The binder covers a largely helical patch on a DsbA family oxidoreductase from Actinomycetota, where aromatic and aliphatic side chains lie beside positive charges and exposed loop backbone. Every structure and binding effect here is computed from modelled interfaces rather than measured.

Target sequence: MSATRMTVEIWSDVACPFCWIGKRSFDEALSRFEHAEETDVVWRSYQLGPAMPRDYDGDIYDVLASKYGGTRDQAVAMNGRVREMADGIGLETDFDAIKPTNTLDAHRLVHHARRSGLADQTKERLFAAYFRDGSNVSDTGVLRRTGAEVGLDPTEVAEMLSSGDFTQAVALEQEQANDLGISAVPTFVFDRTSAVQGAQSADLLLDALNTAWTAQSR

Starting binder, the first running best: RTEEELMKILKEFISENKDGLAGKNPKEFFKKVKEAIEKSDLSKEDIEEAIELLYIYMYMYFSF

Folding the sequences together gives this model.
Amino acid sequence: MSATRMTVEIWSDVACPFCWIGKRSFDEALSRFEHAEETDVVWRSYQLGPAMPRDYDGDIYDVLASKYGGTRDQAVAMNGRVREMADGIGLETDFDAIKPTNTLDAHRLVHHARRSGLADQTKERLFAAYFRDGSNVSDTGVLRRTGAEVGLDPTEVAEMLSSGDFTQAVALEQEQANDLGISAVPTFVFDRTSAVQGAQSADLLLDALNTAWTAQSR
Amino acid sequence: RTEEELMKILKEFISENKDGLAGKNPKEFFKKVKEAIEKSDLSKEDIEEAIELLYIYMYMYFSF
Repeated sequence: MSATRMTVEIWSDVACPFCWIGKRSFDEALSRFEHAEETDVVWRSYQLGPAMPRDYDGDIYDVLASKYGGTRDQAVAMNGRVREMADGIGLETDFDAIKPTNTLDAHRLVHHARRSGLADQTKERLFAAYFRDGSNVSDTGVLRRTGAEVGLDPTEVAEMLSSGDFTQAVALEQEQANDLGISAVPTFVFDRTSAVQGAQSADLLLDALNTAWTAQSR
Repeated sequence: RTEEELMKILKEFISENKDGLAGKNPKEFFKKVKEAIEKSDLSKEDIEEAIELLYIYMYMYFSF
């Protein structure tokens, strides 16, 4: 007998604007999916910049210009187009206020939140902290506030952050992505049998959900 | 040309120019694809838009 539940694994990074856009499209697709209540969504860690310092001296436009060898003006124009995409789906962003930073500890917070069933809300709040609020998502105070806002116990969050908890889990999920040939985020993997790359439409993601469900539920 | 048509064309340029550079040297990869776009028979306006779309495409695929 096939399993009665489907698992959707989503590799994403907090610093990836297409991951936030893609999450909203996926949330829409899932809300329209007949078997949403039989679907487990697992957020998987991926760091686009694992060597990024916690206190980067510059803004997002400096990061993008350095990464691609373009001018700062080109980076400004590119983020303008990404902002238009976000605006088109009702996301509020402030790219000028982004504080580029290492995302390891933000991912560790998502792992911690999974124990309480709050990973999805934590992921959404981290995107908003980074892209809307101009918060440093490697700052312990920011992470404790983020956790409290989604219902996590602030004492447990502080204890987790002061430990080594979930550091290895983040590394292992990066290795899983590499082993699966995942080279872009977001990537949606359905029951480990099919995948969708990028910030695709809700219609495309719903089609992927339906196809994966039919393949399993016979 | 529409943005969808330019994205298809851009993906072809990326596929033709990715060997040896993808994942290793994003500056050189970007430069190589940009030069291929600039040498194409696209209009000046389409070239400018394709290069902006190239920035968006690379945002998803390369880390430091």

## Mutant 1: positions 45 and 61

With lysine in place of Glu45 and asparagine in place of Tyr61, the binder ties with the running best on predicted affinity. Neither design docks convincingly, so there are no contacts to compare. The starting sequence stays.

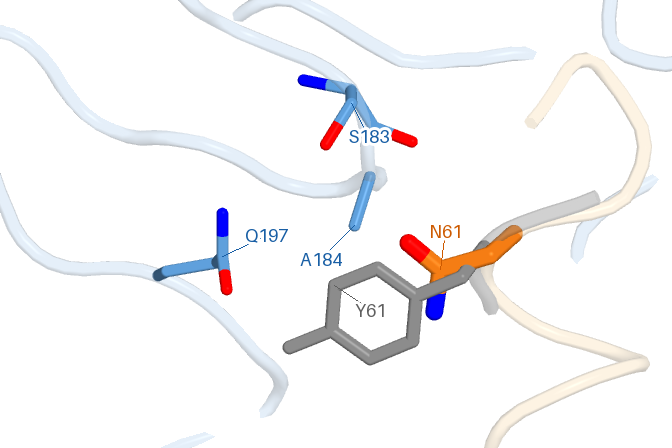
Asparagine (new, orange) in place of Tyr61 (old, gray), with target Ser183, Ala184 and Gln197 (blue). Throughout, dashed lines are the polar contacts of just the one model drawn; some don't hold up in repeat predictions, and the text doesn't count them.

## Mutant 2: position 38

Leucine in place of Glu38, in helix 2, is predicted to leave binding essentially unchanged. Trading a charge for a hydrophobic side chain still yields no reliable placement, and the substitution is dropped.

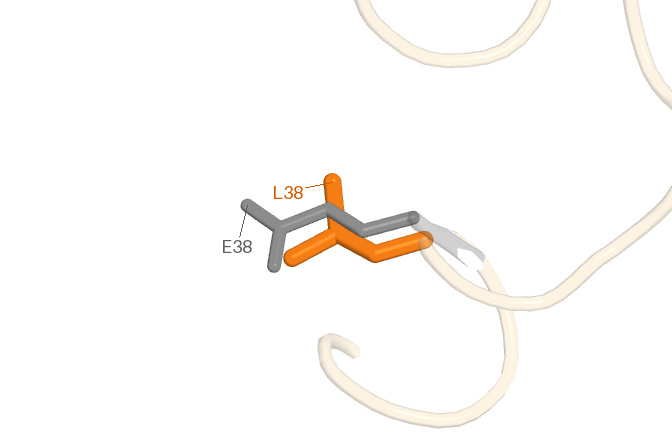
Leucine in place of Glu38, with no target residue nearby.

## Mutant 3: positions 55 and 56

The outcome of phenylalanine in place of Tyr55 and leucine in place of Ile56 is a predicted gain in binding. Helix 3 now finds a definite seat: Phe55 nestles among target Leu64, Tyr68, Gln74, Ala75 and Met78, while Leu56 meets target Phe18, Met78 and Arg81. Shedding a hydroxyl plausibly suits this greasy surface, and leucine favors a helix more than isoleucine does, but their effects cannot be separated. Both carry forward.

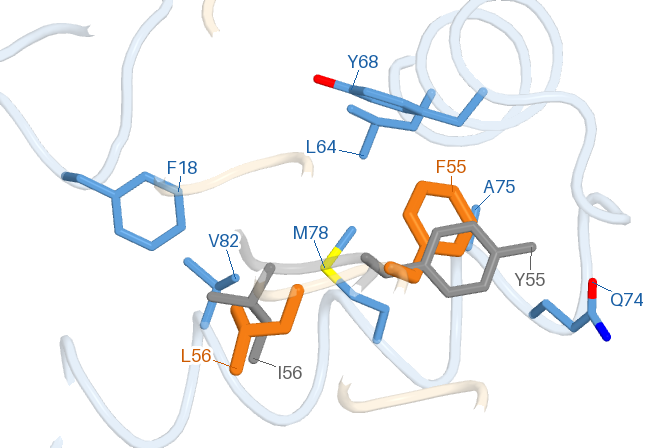
Phenylalanine and leucine in place of Tyr55 and Ile56, with target Phe18, Leu64, Tyr68 and Met78.

## Mutant 4: position 61

Asparagine in place of Tyr61, this time alone, produces much tighter predicted binding and is kept. Tyrosine only grazes target Ala184 and Gln197, and asparagine grazes these and Ser183, so the contacts do not explain the gain. The tie in mutant 1 suggests that this substitution's effect depends on the rest of the sequence.

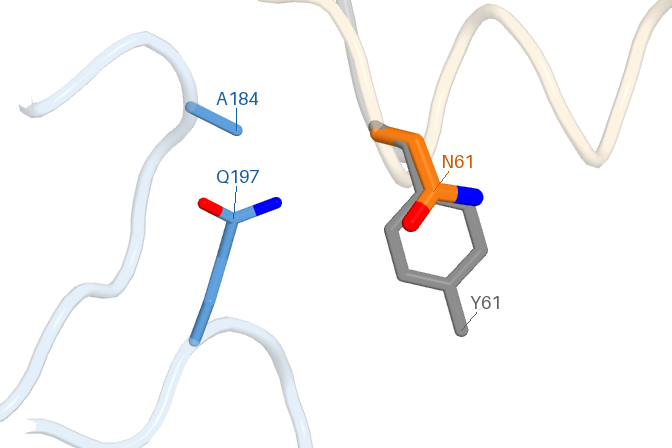
Asparagine in place of Tyr61, with target Ala184 and Gln197.

## Mutant 5: positions 52, 58, 60 and 62

With valine in place of Glu52, tryptophan in place of Met58, valine in place of Met60 and isoleucine in place of Phe62, the mutant loses heavily on predicted affinity and is discarded. Its placement becomes uncertain. Valine cannot replace Glu52's salt bridge to target Arg81, and may lack Met60's reach toward target Phe18 and Met85, though any of the four could be responsible.

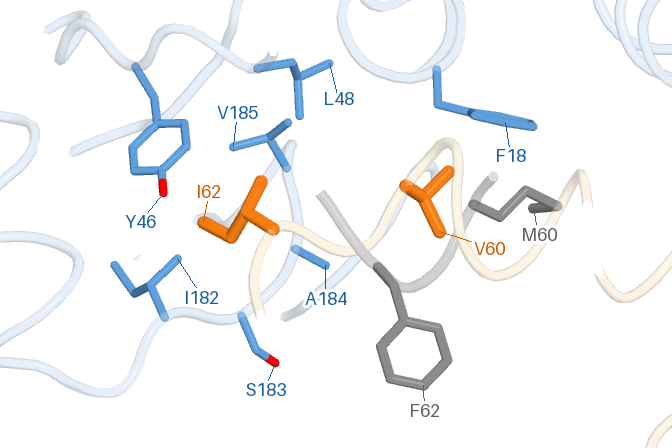
Valine and isoleucine in place of Met60 and Phe62, with target Phe18, Tyr46 and Ser183.

## Mutant 6: positions 53 and 59

Tryptophan in place of Leu53 and methionine in place of Tyr59 are predicted to make a far poorer binder, so neither stays. Position 53 still rests against target Arg81. Met59 keeps target Phe18, Leu64, Tyr68 and Met78 but loses Pro17 and Val82. The broad ring probably fills this pocket better, although the bulky tryptophan may also cost something.

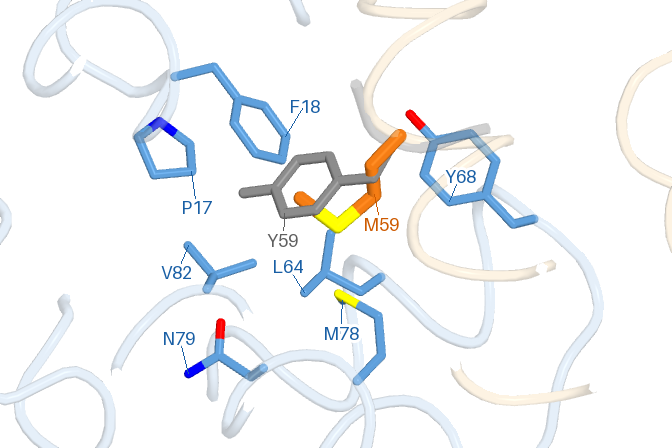
Methionine in place of Tyr59, with target Pro17, Phe18, Met78 and Val82.

## Mutant 7: position 27

The computed outcome of glutamine in place of Lys27 is no real change in binding. Both hydrogen-bond to the backbone of target Ser66. Glutamine adds a bond to the backbone of target Lys67 but gives up packing against Lys67 and Tyr68, apparently an even trade. The binder keeps Lys27.

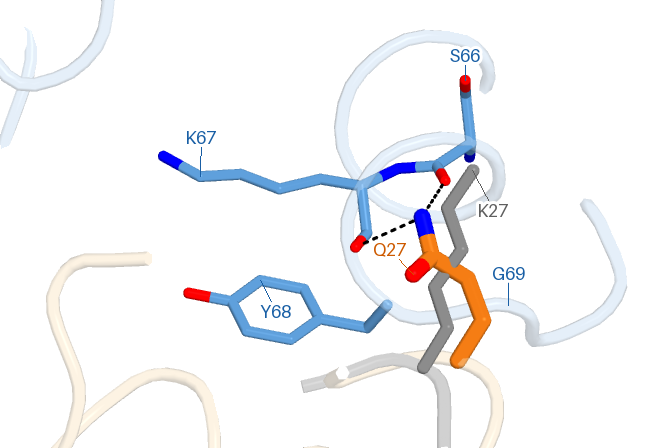
Glutamine in place of Lys27, with target Ser66 through Gly69.

## Mutant 8: positions 3, 30, 55 and 62

Glutamine in place of both Glu3 and Phe30, histidine in place of Phe55 and aspartate in place of Phe62 produce much weaker predicted binding. No dependable complex emerges, and all are dropped. Likely costs include Glu3's salt bridge to target Arg81, Phe30's fit over target Gly69 and Gly70, and Phe55's hydrophobic packing.

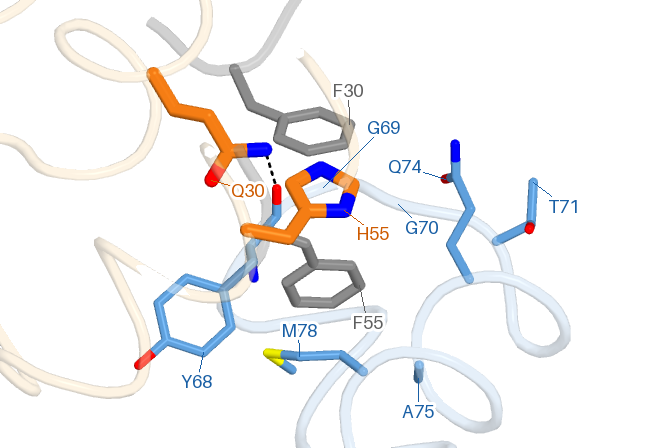
Histidine and glutamine in place of Phe55 and Phe30, with target Tyr68, Gly69, Gly70 and Met78.

## Mutant 9: positions 52, 59 and 61

With glutamine in place of Glu52, leucine in place of Tyr59 and tyrosine in place of Asn61, the mutant loses badly on modelled affinity and is set aside. It no longer docks clearly. It removes a charge facing target Arg81, shrinks a pocket-filling side chain and undoes mutant 4, each a plausible contributor.

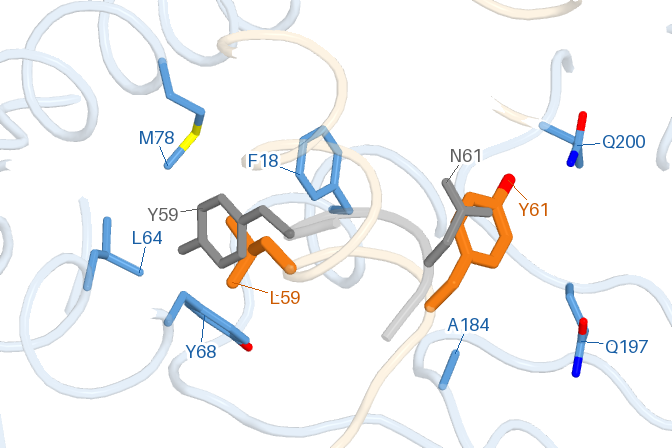
Leucine and tyrosine in place of Tyr59 and Asn61, with target Phe18, Tyr68, Ala184 and Gln197.

## Mutant 10: positions 26, 58 and 64

Isoleucine in place of Pro26, leucine in place of Met58 and asparagine in place of Phe64 are predicted to make a better binder. Ile26 presses against target Tyr68, which proline only brushes, and Leu58 maintains contact with that ring. Asn64 gives up Phe64's packing there and its backbone hydrogen bond to target Lys67. However, binder Ser63's backbone now bonds to that lysine, and binder Lys34 to target Gln74. The gain may be shared, and all three carry forward.

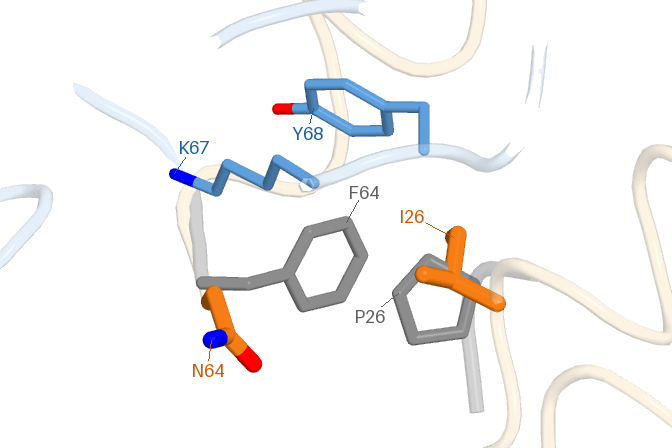
Asparagine and isoleucine in place of Phe64 and Pro26, with target Lys67 and Tyr68.

## Mutant 11: positions 15 and 63

The expected outcome of lysine in place of Ser15 and histidine in place of Ser63 is no real change in binding. Position 15 makes no lasting target contact. His63 preserves the hydrogen bonds to target Lys67, Ser183 and Val185 and adds packing against Leu48 and Val185, without evident benefit. Both serines stay.

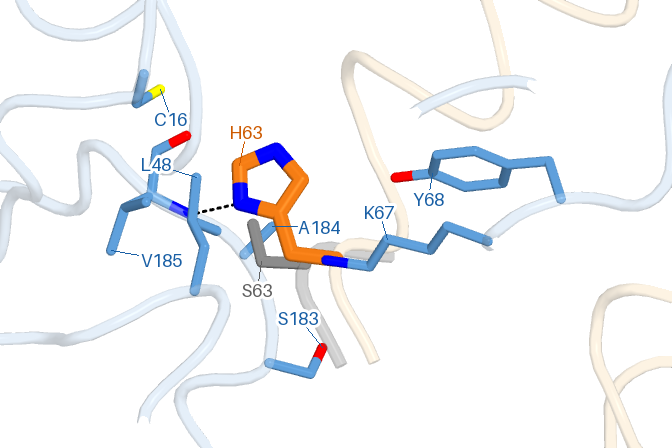
Histidine in place of Ser63, with target Leu48, Lys67, Ser183 and Val185.

## Mutant 12: positions 22, 26, 34 and 62

Aspartate in place of Ala22, lysine in place of Ile26, glutamine in place of Lys34 and valine in place of Phe62 produce tighter predicted binding, and all are kept. Lys26 lies against target Lys67 as well as Tyr68, perhaps thanks to its long aliphatic stem. Val62 retains the backbone hydrogen bond to target Tyr68, Gln34 loses the bond to target Gln74, and position 22 remains off the interface. These contacts give no clear cause for the gain.

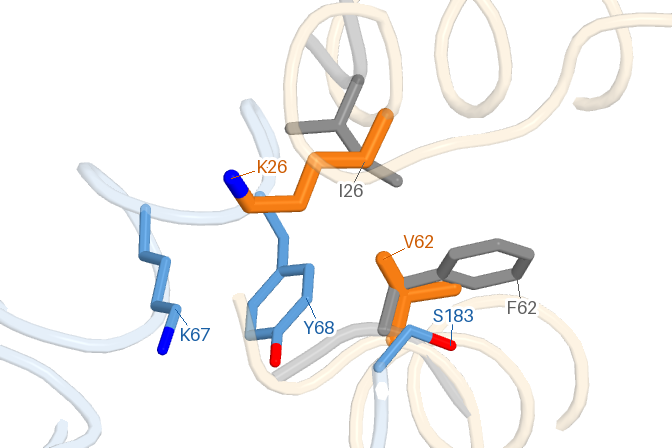
Valine and lysine in place of Phe62 and Ile26, with target Lys67, Tyr68 and Ser183.

## Mutant 13: positions 23, 49 and 63

With serine in place of Gly23, threonine in place of Glu49 and histidine in place of Ser63, the mutant ties on predicted affinity and is not adopted. Position 23 stays clear of the target. Thr49 forfeits a salt bridge to target Arg81, and His63 the bond to target Lys67. New contacts may compensate: His63 and binder Asn64 reach target Leu48, and Asn64 also engages target Tyr46 and Gln47.

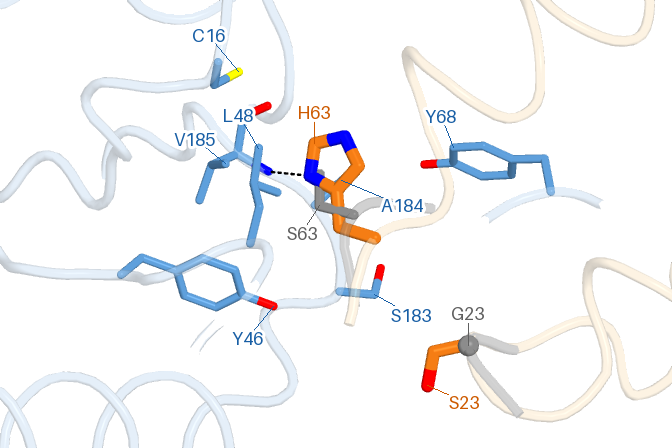
Histidine and serine in place of Ser63 and Gly23, with target Tyr46, Leu48 and Val185.

## Mutant 14: positions 26, 30 and 55

Leucine in place of Lys26 and tyrosine in place of both Phe30 and Phe55 are predicted to make a far poorer binder, and are rejected. Docking becomes unreliable, as in the earlier designs bearing Tyr55. This hints that a hydroxyl is costly to bury near target Leu64 and Met78, though no mutant tests it alone.

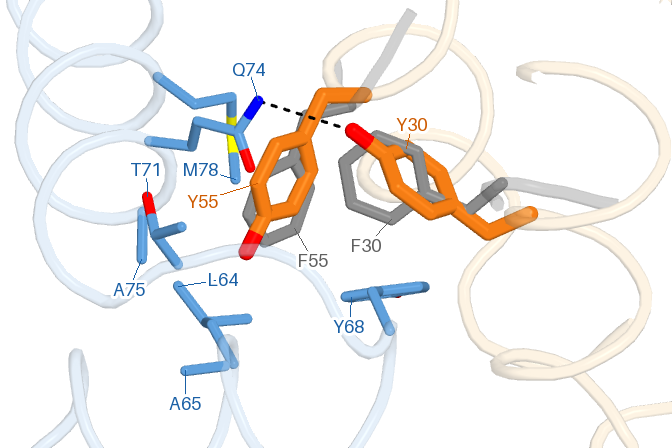
Tyrosine in place of Phe55 and Phe30, with target Leu64, Tyr68, Gln74 and Met78.

## Mutant 15: positions 52 and 61

The outcome of arginine in place of Glu52 and methionine in place of Asn61 is a predicted loss of binding. Arg52 touches target Ala77 and Met78 but cannot form a salt bridge with target Arg81, which also parts from binder Glu49 and Leu53. Charge repulsion is a likely cause, though Met61, which only skims the target, displaces a previously helpful asparagine. Neither is kept.

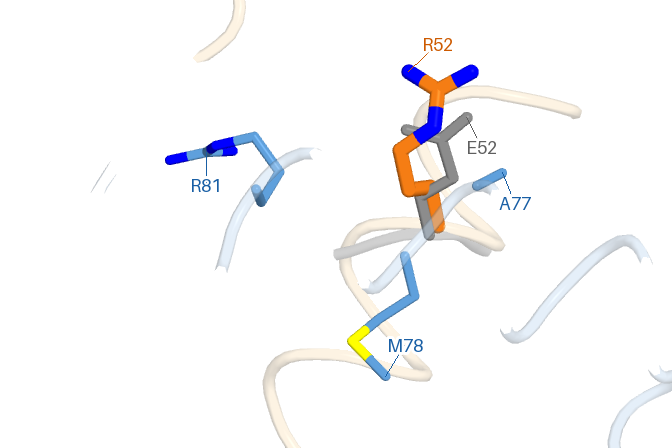
Arginine in place of Glu52, with target Ala77, Met78 and Arg81.

## Mutant 16: positions 7, 12, 58 and 63

Glutamate in place of Met7, lysine in place of Glu12, methionine in place of Leu58 and histidine in place of Ser63 produce essentially unaltered predicted binding. Positions 7 and 12 lie outside the interface. His63's extra packing against target Leu48 and Val185 may offset its lost bonds to target Lys67 and Ser183, and binder Tyr59's separation from target Tyr68. The running best stands.

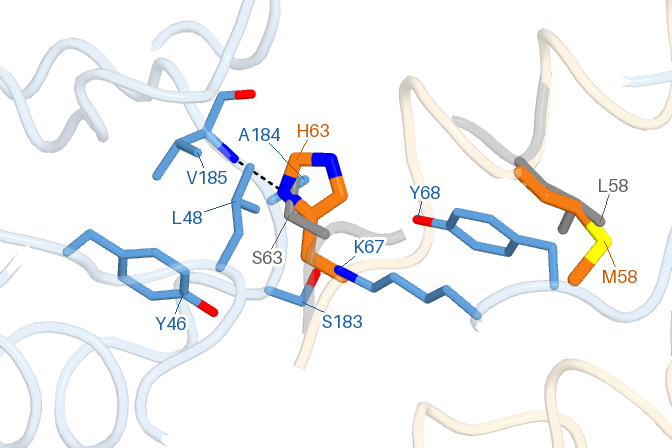
Histidine and methionine in place of Ser63 and Leu58, with target Leu48, Tyr68 and Val185.

## What the target favors

The overall best is mutant 12, which also carries substitutions from mutants 3, 4 and 10. It has a confidently modelled interface and is predicted to bind far better than the start.

Final sequence: RTEEELMKILKEFISENKDGLDGKNKKEFFKKVQEAIEKSDLSKEDIEEAIELLFLYLYMNVSN

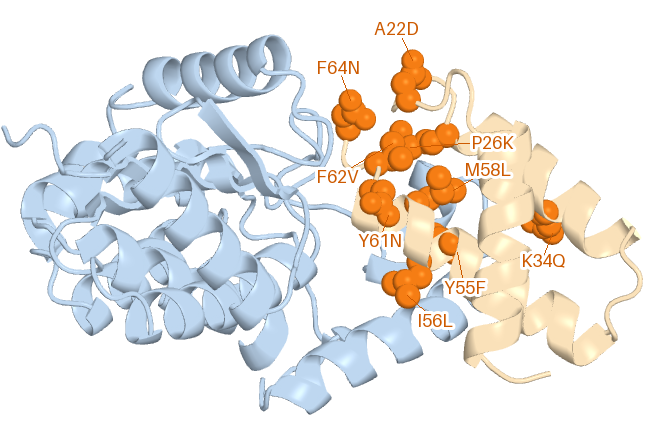
The final complex, with the target pale blue, the binder pale orange and side chains that differ from the start as orange spheres.

The predictions favor a hydrophobic face on the binder's helix 3: phenylalanine at 55, leucine at 56 and tyrosine at 59, flanked by Leu58 and Met60, covering target Phe18, Leu64, Tyr68 and Met78. Beside this face, binder glutamates at 3, 49 and 52 pair with target Arg81.

On helix 2, the long side chains of Lys26 and Lys27 and the flat ring of Phe30 cover target Ser66 through Gly70, with glutamine serving equally at 27. The binder's tail, 62 to 64, holds on mainly through backbone hydrogen bonds and tolerates some variety. Asparagine at 61 is strongly favored over tyrosine despite its slight contact.

The predictions argue against polar groups at 30 and 55, losing the ring at 59, and removing or reversing the negative charge at 52, although each of these warnings comes from mutants with several substitutions.